The target is a LuxR-family two-component transcriptional regulator from Mucilaginibacter: MKEIGLIEDNKTIRDLYSRYFKRTQSFDVVFSVSDIADAISFKKNQPRIILLDVNLPSGSGIDGIKLLADHFPQSKIVILSAMEDSKLTTLAVQNGAVGYLLKTSSMAYICESLLQIDNGGMSFSPATISHLIQPKEVVEQQITELTKRELELVELLSGGFANKIAADKLNVTYFTINQHLKNIYKKLNINSKPELISWFLNRKNRPSSK

The starting design is a minibinder of 77 residues: MSEPRRIRHIVVLVASQIGYVKDLEDQFDDLRMLLKEIEAGGKITPDQREILKFILEEIANTAEVYEEAQKEIERRA

In silico complex, binder last:
């Protein structure tokens, strides 16, 4: 069982996340606390991931990322925020976060993203990815290789449709959708659905200034 | 609890509810697709029966957590 720590001021949110992880058998919550100082009391347990809220009683959770990394050197720190903010995403990455996820995302997407991070990836919610992709020229080259059908699939998935439902909307089988996803992942040199959605939304919201 | 902290707590609960609605949309879409497959096949297979049970349980769980968040929002408002 993969271990996770939660740092979130709202107890109801902590309890709902803990219940989801237990029900899905995805993560074992080894601490669930309101603030960073309380988490440091649990440093004997080195969870694989620490979910860290931006707004804590002590102040910005982003300011505490380095302190957490010092006390939990084997833990991957992921920000979980109610709001998109490109400046906060940049600060989080600069301070050592490997992910920045939104509470407005489905729990299925959040959990899938955390599983990808546990496997060595990075994951950022689609609405927050644009600032993290610095080499803009690489993004443009990738989009010219997707077929019309592949772009149509990515658009449906970025709108929140499950793979099975995307198959129905495109009048293909579920197996065909998975084959399309494999091809898209190869073309874009990515490994996950969250990365794919982030790539697509960055393409749509690309900054014009250079 | 201070007023700004109370408001932030409400905001995170509402943000989570938006996520739960997206989970429900996905779950209902999966259910509709499975029902179409069952109808086309003329019978329900053992594998389809397990998937159906799983989807219905996911819907029930998501609705429960949505309502729990709603109760907490109302308590804090």
């Amino acid at each position: 069982m993969k271990e996770i720590g939660l740092i979130e001021d709202n107890k109801t949110i902590r309890d709902l996340y803990s219940r989801y992880f237990k029900r899905t058998q995805s993560f074992d919550v080894v601490f669930s606390v309101s603030d960073i100082a309380d988490a440091i009391s649990f440093k004997k347990n080195q969870p694989r991931i620490i979910l860290l809220d931006v707004n804590l009683p002590s102040g910005s959770g982003i300011d505490g990322i380095k302190l957490l990394a010092d006390h939990f050197p084997q833990s991957k720190i992921v920000i979980l925020s109610a709001m998109e903010d490109s400046k906060l995403t940049t600060l989080a990455v600069q301070n050592g976060a490997v992910g920045y996820l939104l509470k407005t995302s489905s729990m299925a997407y959040i959990c899938e993203s955390l599983l990808q991070i546990d496997n060595g990836g990075m994951s950022f919610s689609p609405a927050t990815i644009s600032h993290l992709i610095q080499p803009k020229e690489v993004v443009e080259q990738q989009i010219t290789e997707l077929t019309k059908r592949e772009l149509e699939l990515v658009e449906l998935l970025s709108g929140g449709f499950a793979n099975k439902i995307a198959a129905d909307k495109l009048n293909v089988t579920y197996f065909t959708i998975n084959q399309h996803l494999k091809n898209i992942y190869k073309k874009l040199n990515i490994n996950s659905k969250p990365e794919l959605i982030s790539w697509f939304l960055n393409r749509k919201n690309r900054p014009s200034s250079k | 609890m201070s007023e700004p902290r109370r408001i932030r707590h409400i905001v995170v609960l509402v943000a989570s509810q938006i996520g739960y609605v997206k989970d429900l949309e996905d779950q209902f879409d999966d259910l509709r697709m499975l029902l179409k497959e069952i109808e086309a096949g003329g019978k329900i297979t053992p594998d389809q029966r397990e998937i159906l049970k799983f989807i219905l349980e996911e819907i029930a769980n998501t609705a429960e957590v949505y309502e729990e968040a709603q109760k907490e929002i109302e308590r804090r408002a």

The binder meets the target with two helices. Helix 1 runs from target Asp9, Asn10 and Asn55, past Ile13 and Ala82, to the stretch from Lys103 to Ala108, where binder Lys22 and Asp23 hydrogen-bond to the backbone. Helix 2 lies along a target helix that presents Thr12, Leu16, Arg19 and Arg23, a surface with hydrophobic and positively charged side chains close together. All structures and effects described here are computed predictions, with no experiment to confirm them.

The starting design serves as the current lead, and the first round changes binder Val11 to Ile. Predicted affinity is essentially unchanged. Either side chain only grazes target Ala82 from helix 1, so the extra carbon apparently finds nothing useful to cover. Val11 stays.

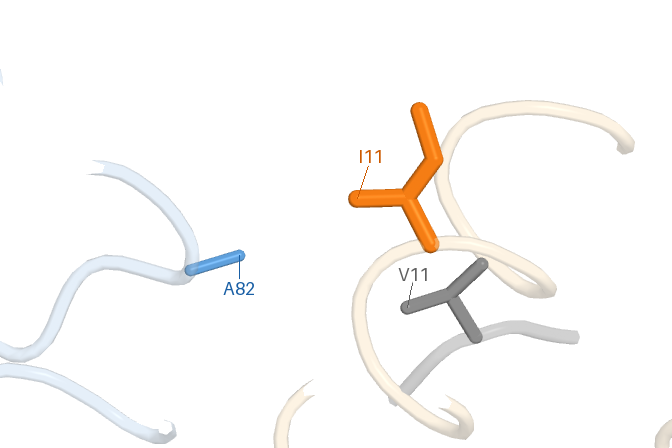
Binder Val11 to Ile beside target Ala82, with the old side chain in gray, the new one in orange and the target in blue. Dashes in these pictures mark polar contacts in a single prediction; the text counts only contacts that most of the models share.

Binder Arg8 to Gln, also on helix 1, ranks lower. The arginine rests against target Asn55, and the shorter glutamine may be unable to reach that loop as well. The variant has no reliably modelled pose in which to check this, and Arg8 is retained.

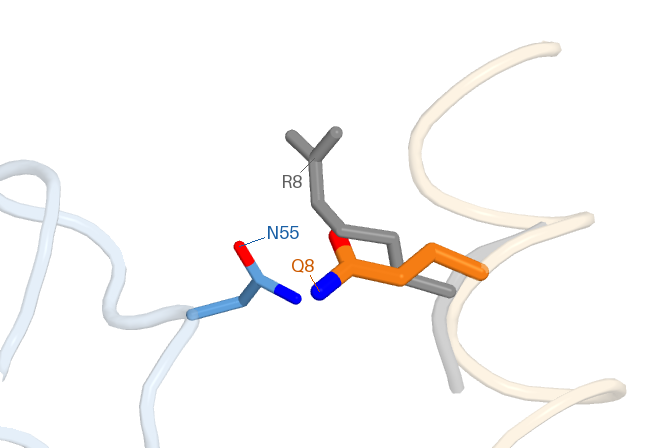
Binder Arg8 to Gln near target Asn55, with the variant laid onto the earlier design's pose.

On helix 2, binder Glu64 to Trp is predicted to destabilize the complex severely. The glutamate only brushes target Arg19, so its direct contacts hardly explain a loss this large, and the variant cannot be placed with confidence. Removing a negative charge near the arginine could matter, as could the bulk of the indole ring. The substitution is dropped.

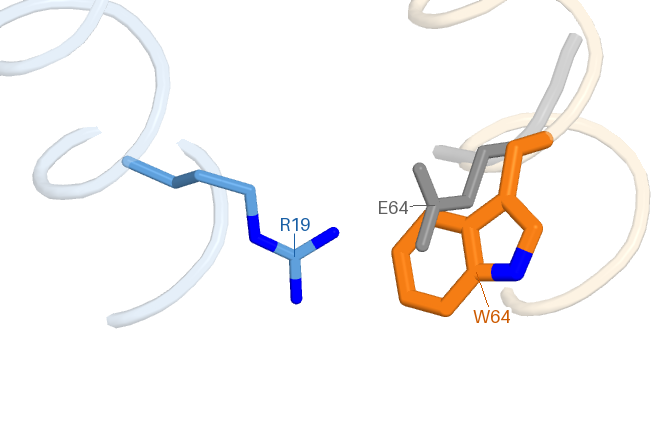
Binder Glu64 to Trp near target Arg19, superimposed on the earlier design's pose.

With binder His9 to Ser, predicted affinity decreases sharply. The histidine, on helix 1, hydrogen-bonds to target Asp9 and lies against both Asp9 and Asn10, while its backbone bonds to Asn10. The serine variant has no dependable pose. A hydroxyl can also form hydrogen bonds, but serine probably lacks the reach and surface that let the ring bond and pack at once. His9 is kept.

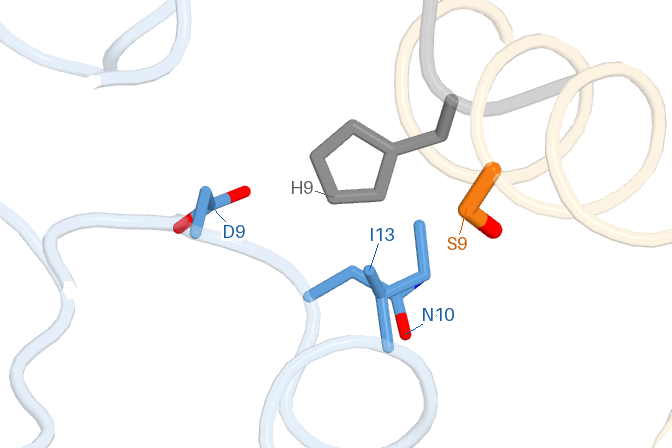
Binder His9 to Ser with target Asp9, Asn10 and Ile13.

The next round changes binder Glu68 to Ile on helix 2, and the design ranks higher. The glutamate contacts target Leu16 and forms a salt bridge with target Arg19. Isoleucine keeps the leucine contact and gives up the bridge, but the pose shifts: binder Glu64 now packs against Arg19 and pairs with its charge, and binder Val65 reaches it too.

The likely benefit is that target Leu16 gains a hydrophobic partner while Arg19 still has an acidic one. The Ile68 design becomes the current lead.

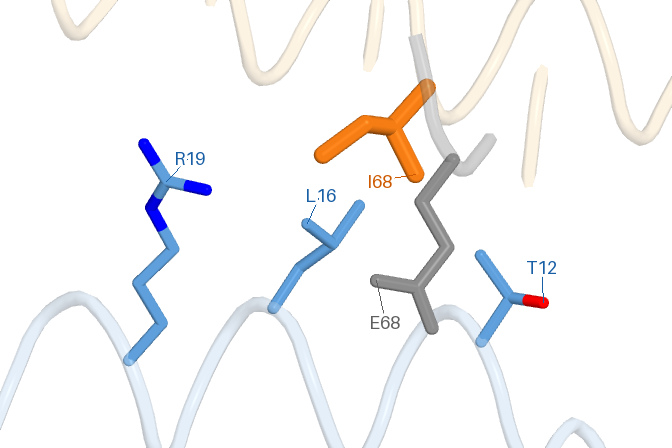
Binder Glu68 to Ile with target Thr12, Leu16 and Arg19.

Binder Gly19 to Phe is expected to hurt a great deal. At this glycine, helix 1 passes close to target residues Lys103 through Met107, touching each only lightly. Such faint contacts need not mean there is space to fill: the absence of a side chain may be what lets the helix approach the loop. A phenyl ring would plausibly force them apart, although the variant's pose is uncertain. Gly19 remains.

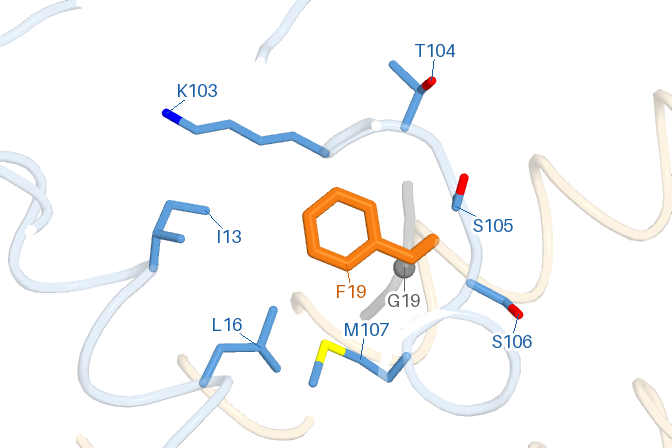
Binder Gly19 to Phe among target Ile13, Leu16 and Lys103 through Met107.

Changing binder Leu13 to Arg gives a design that ranks far below the current lead. The leucine projects from helix 1 onto target Asn10, Thr12 and Ile13, and no convincing arrangement emerges for the arginine variant. Presumably a charged group is costly to bury on this partly hydrophobic patch, where none of those residues offers an opposite charge. The lead keeps its leucine.

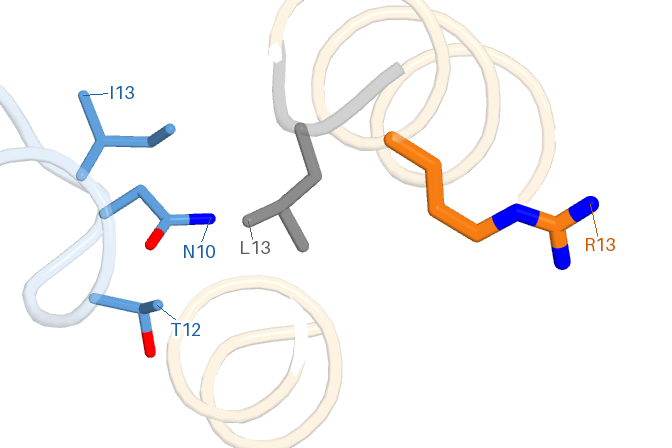
Binder Leu13 to Arg, overlaid on the earlier design's pose, with target Asn10, Thr12 and Ile13.

When binder Ala15 goes to Glu, predicted affinity decreases steeply. The alanine's methyl group sits against target Ala82, a meeting of two small side chains that suggests a close fit for helix 1. Glutamate would bring both bulk and charge into that space. With no trustworthy pose for the variant, either could be responsible, and the substitution is set aside.

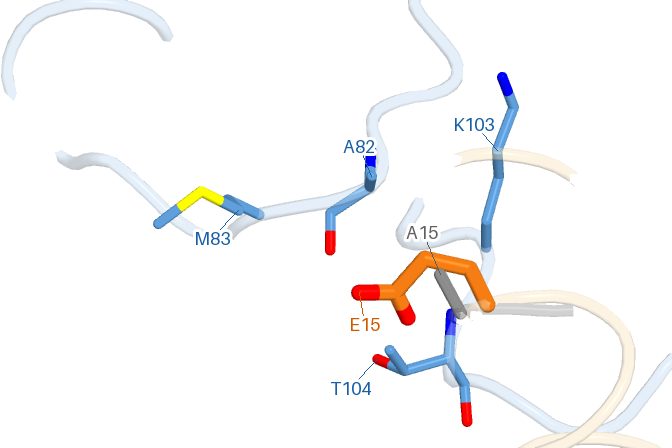
Binder Ala15 to Glu, placed on the earlier design's pose, with target Ala82, Met83, Lys103 and Thr104.

Binder Asn61 to Gly is predicted to destabilize the complex greatly. The asparagine leans on target Arg23, whereas glycine makes no lasting contact with the target, and binder Val65 also loses its contact with target Arg19. Glycine tends to loosen helices, so the cost may combine lost packing with a less steady helix 2. Asn61 stays.

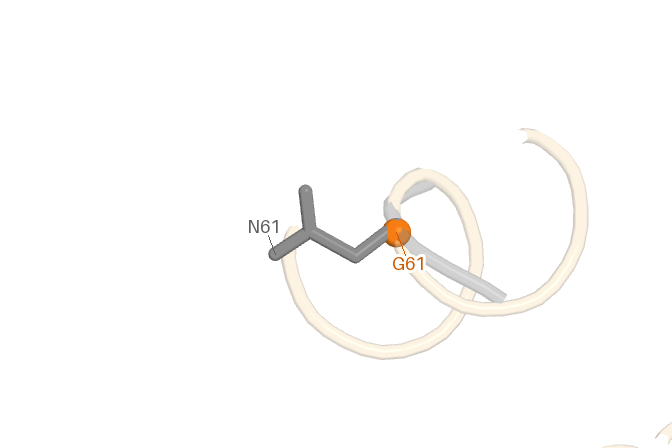
Binder Asn61 to Gly, with the old binder laid onto the new pose and no target residue near enough to draw.

Binder Met33 to Ser ranks about level with the current lead. Neither residue makes a steady target contact from this part of helix 1. A hydrogen bond appears elsewhere, between binder Asn61 and target Arg19, but brings no evident advantage, and the serine is not carried forward.

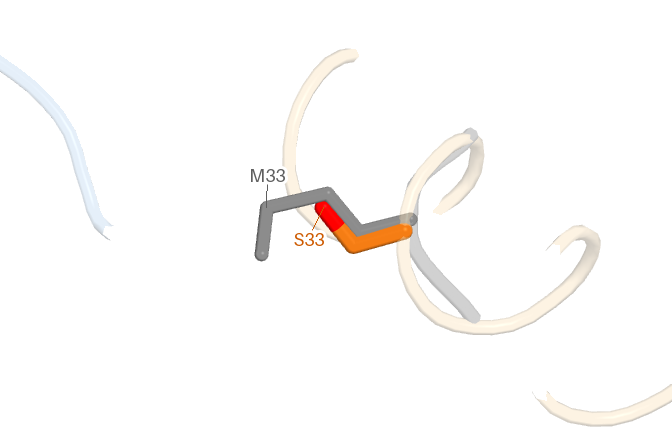
Binder Met33 to Ser, with the old binder overlaid on the new pose and no target residue close enough to show.

Back on helix 2, binder Val65 to Asp is predicted to stabilize the complex. Valine packs against target Leu16 and Arg19. Aspartate still touches the leucine and forms salt bridges with both Arg19 and Arg23 of the target. Binder Ile68 now packs against Arg19 while Glu64 loses that packing, and binder Val12 picks up target Ile13.

Trading a hydrophobic residue for a charge can be costly at an interface, but here two arginines are placed to receive it, which probably explains the gain. Asp65 joins Ile68 in the current lead.

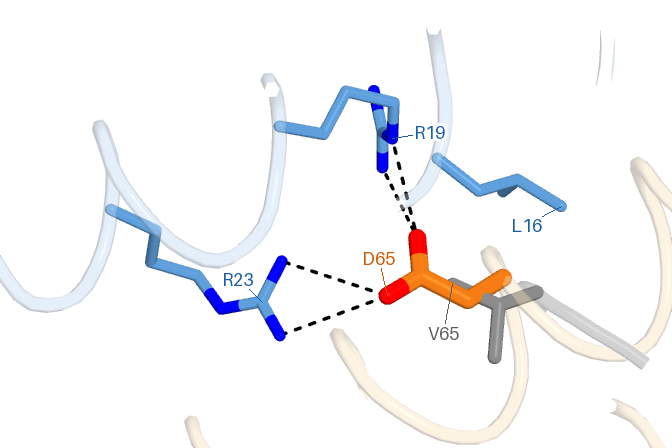
Binder Val65 to Asp with target Leu16, Arg19 and Arg23.

Binder Val12 to Ser comes next, and predicted affinity increases. The valine on helix 1 contacts target Asn10, Ile13 and Lys103, and serine exchanges that packing for a hydrogen bond to Lys103. A small polar side chain seems to suit these partly polar surroundings better than a branched hydrophobic one, even though it touches less of the target. Ser12 is carried forward.

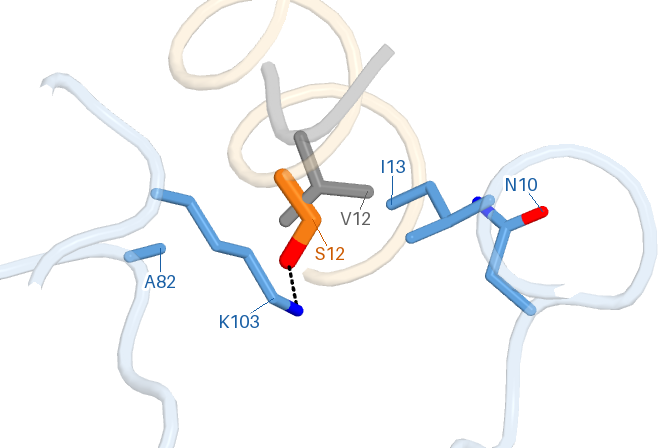
Binder Val12 to Ser with target Asn10, Ile13, Ala82 and Lys103.

One turn along helix 1, binder Ser16 to Gln is expected to make little difference. Serine just skims target Ile13 and Lys103. Glutamine reaches target Tyr17, both packing against it and hydrogen-bonding to it, and binder Lys22 adds packing against target Thr104. These gains may merely repay the cost of ordering a flexible polar side chain and stripping away its water. The lead is unchanged.

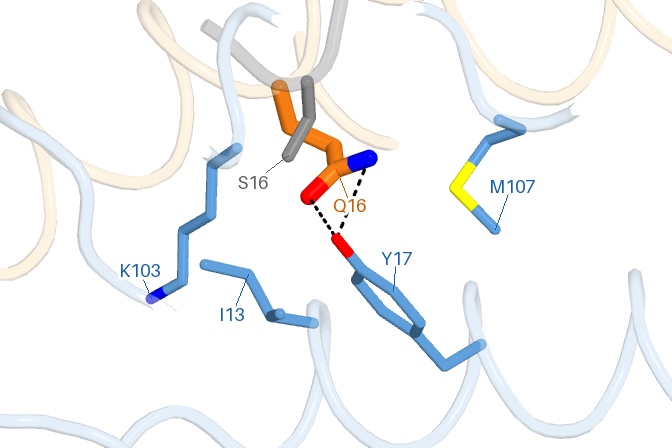
Binder Ser16 to Gln with target Ile13, Tyr17, Lys103 and Met107.

Binder Glu58 to Thr leaves predicted affinity about where it is. This helix 2 position loses its salt bridge to target Arg23 and settles against target Phe175 instead. The two effects may cancel, or the bridge may be dispensable now that binder Asp65 also pairs with Arg23. Glu58 is retained.

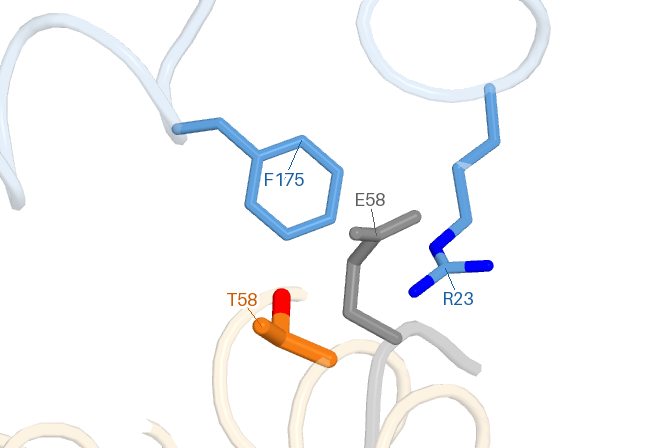
Binder Glu58 to Thr with target Arg23 and Phe175.

Binder Ser16 to Leu ranks higher than the current lead. Where serine makes only glancing contact, the leucine packs against target Ile13, Leu16 and Lys103. The gain comes despite the loss of the backbone hydrogen bond from binder His9 to target Asn10 and of the contact between binder Tyr20 and target Leu16.

Since glutamine is also larger than serine yet brings no benefit, the likely reason is hydrophobic filling of this space rather than size alone. The leucine enters the current lead.

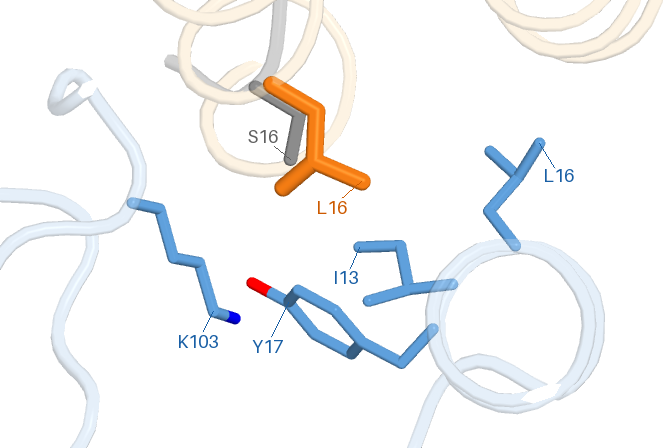
Binder Ser16 to Leu with target Ile13, Leu16, Tyr17 and Lys103.

Binder Ser12 to Tyr is expected to hurt. Tyrosine gives up the hydrogen bond to target Lys103, makes one to target Asn55, and lies against target Ala82 and Lys103. Meanwhile binder Ala15 loses its contact with Ala82, which suggests that the ring crowds a neighbor out of place. Serine thus outranks both larger residues tried here, and it stays.

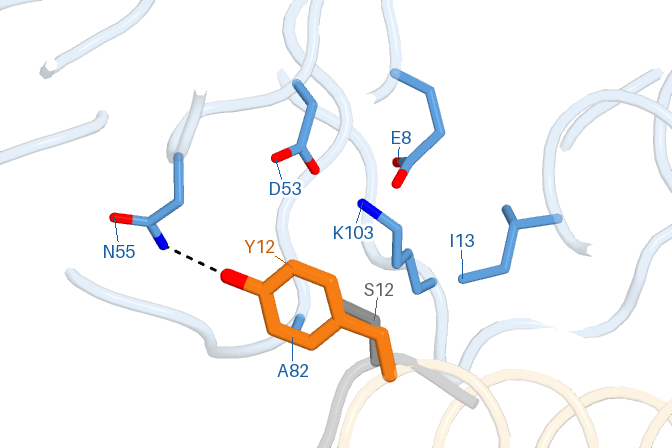
Binder Ser12 to Tyr among target residues including Asn55, Ala82 and Lys103.

With binder Leu13 to Phe, the ranking hardly moves. The ring keeps leucine's contacts with target Thr12 and Ile13 and extends to target Asn10 and Leu16. Nearby, binder His9 gains a hydrogen bond to target Asn10 but stops packing against Asp9. Set beside the arginine result, this suggests that hydrophobic character matters more here than exact shape. Leu13 is kept.

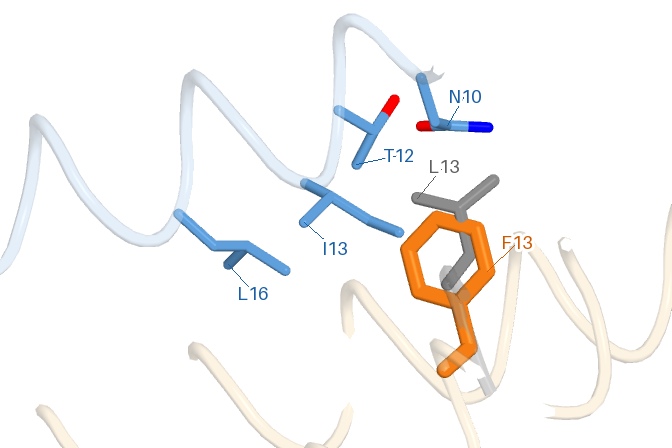
Binder Leu13 to Phe with target Asn10, Thr12, Ile13 and Leu16.

The best design overall carries Val12 to Ser, Ser16 to Leu, Val65 to Asp and Glu68 to Ile. It ranks far higher than the starting design, and its interface is predicted with confidence.

Its sequence is: MSEPRRIRHIVSLVALQIGYVKDLEDQFDDLRMLLKEIEAGGKITPDQREILKFILEEIANTAEDYEIAQKEIERRA

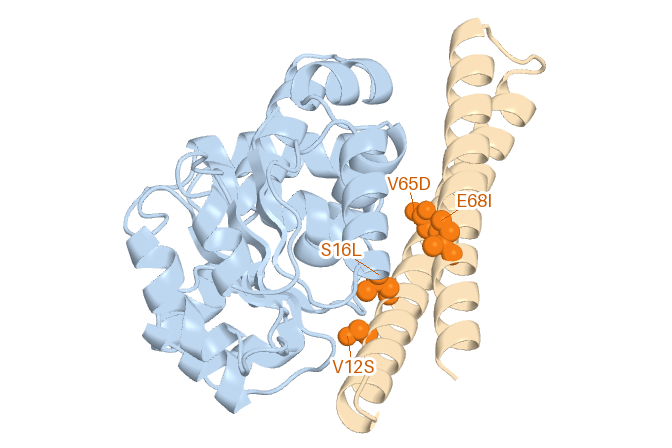
The whole final complex, with the target in pale blue, the binder in pale orange and the side chains that differ from the start as orange spheres.

Along binder helix 1, the predictions favor Arg8 against target Asn55, His9 against target Asp9 and Asn10, and a small hydrogen-bonding residue at position 12 facing target Lys103. Binder positions 13 and 16 do best with hydrophobic side chains around target Ile13: leucine or phenylalanine at 13, and leucine at 16.

Along binder helix 2, they favor isoleucine at 68 over target Leu16 and acidic residues at 64 and 65 facing the target's arginines, with Asp65 bridging Arg19 and Arg23. Binder Asn61 appears to support this arrangement, while position 58 accepts either glutamate or threonine.

Other modelled contacts complete the interface, though no substitution tests them. Binder Arg5 pairs with target Asp9, and binder Ile18, Tyr20, Lys22 and Asp23 hold the target segment from Thr104 to Ala108. Binder Ile51 and Phe54 cover target Lys164, Thr173 and Tyr174, and binder Glu72 rests on target Thr12.

The predictions disfavor large rings at binder positions 12, 19 and 64, arginine at 13, glutamate at 15, and cutting back the side chains at 8, 9 and 61. They point to a binder that stays small where helix 1 passes the target's loops, covers target Ile13 and Leu16 with hydrophobic side chains, and brings negative charge to target Arg19 and Arg23.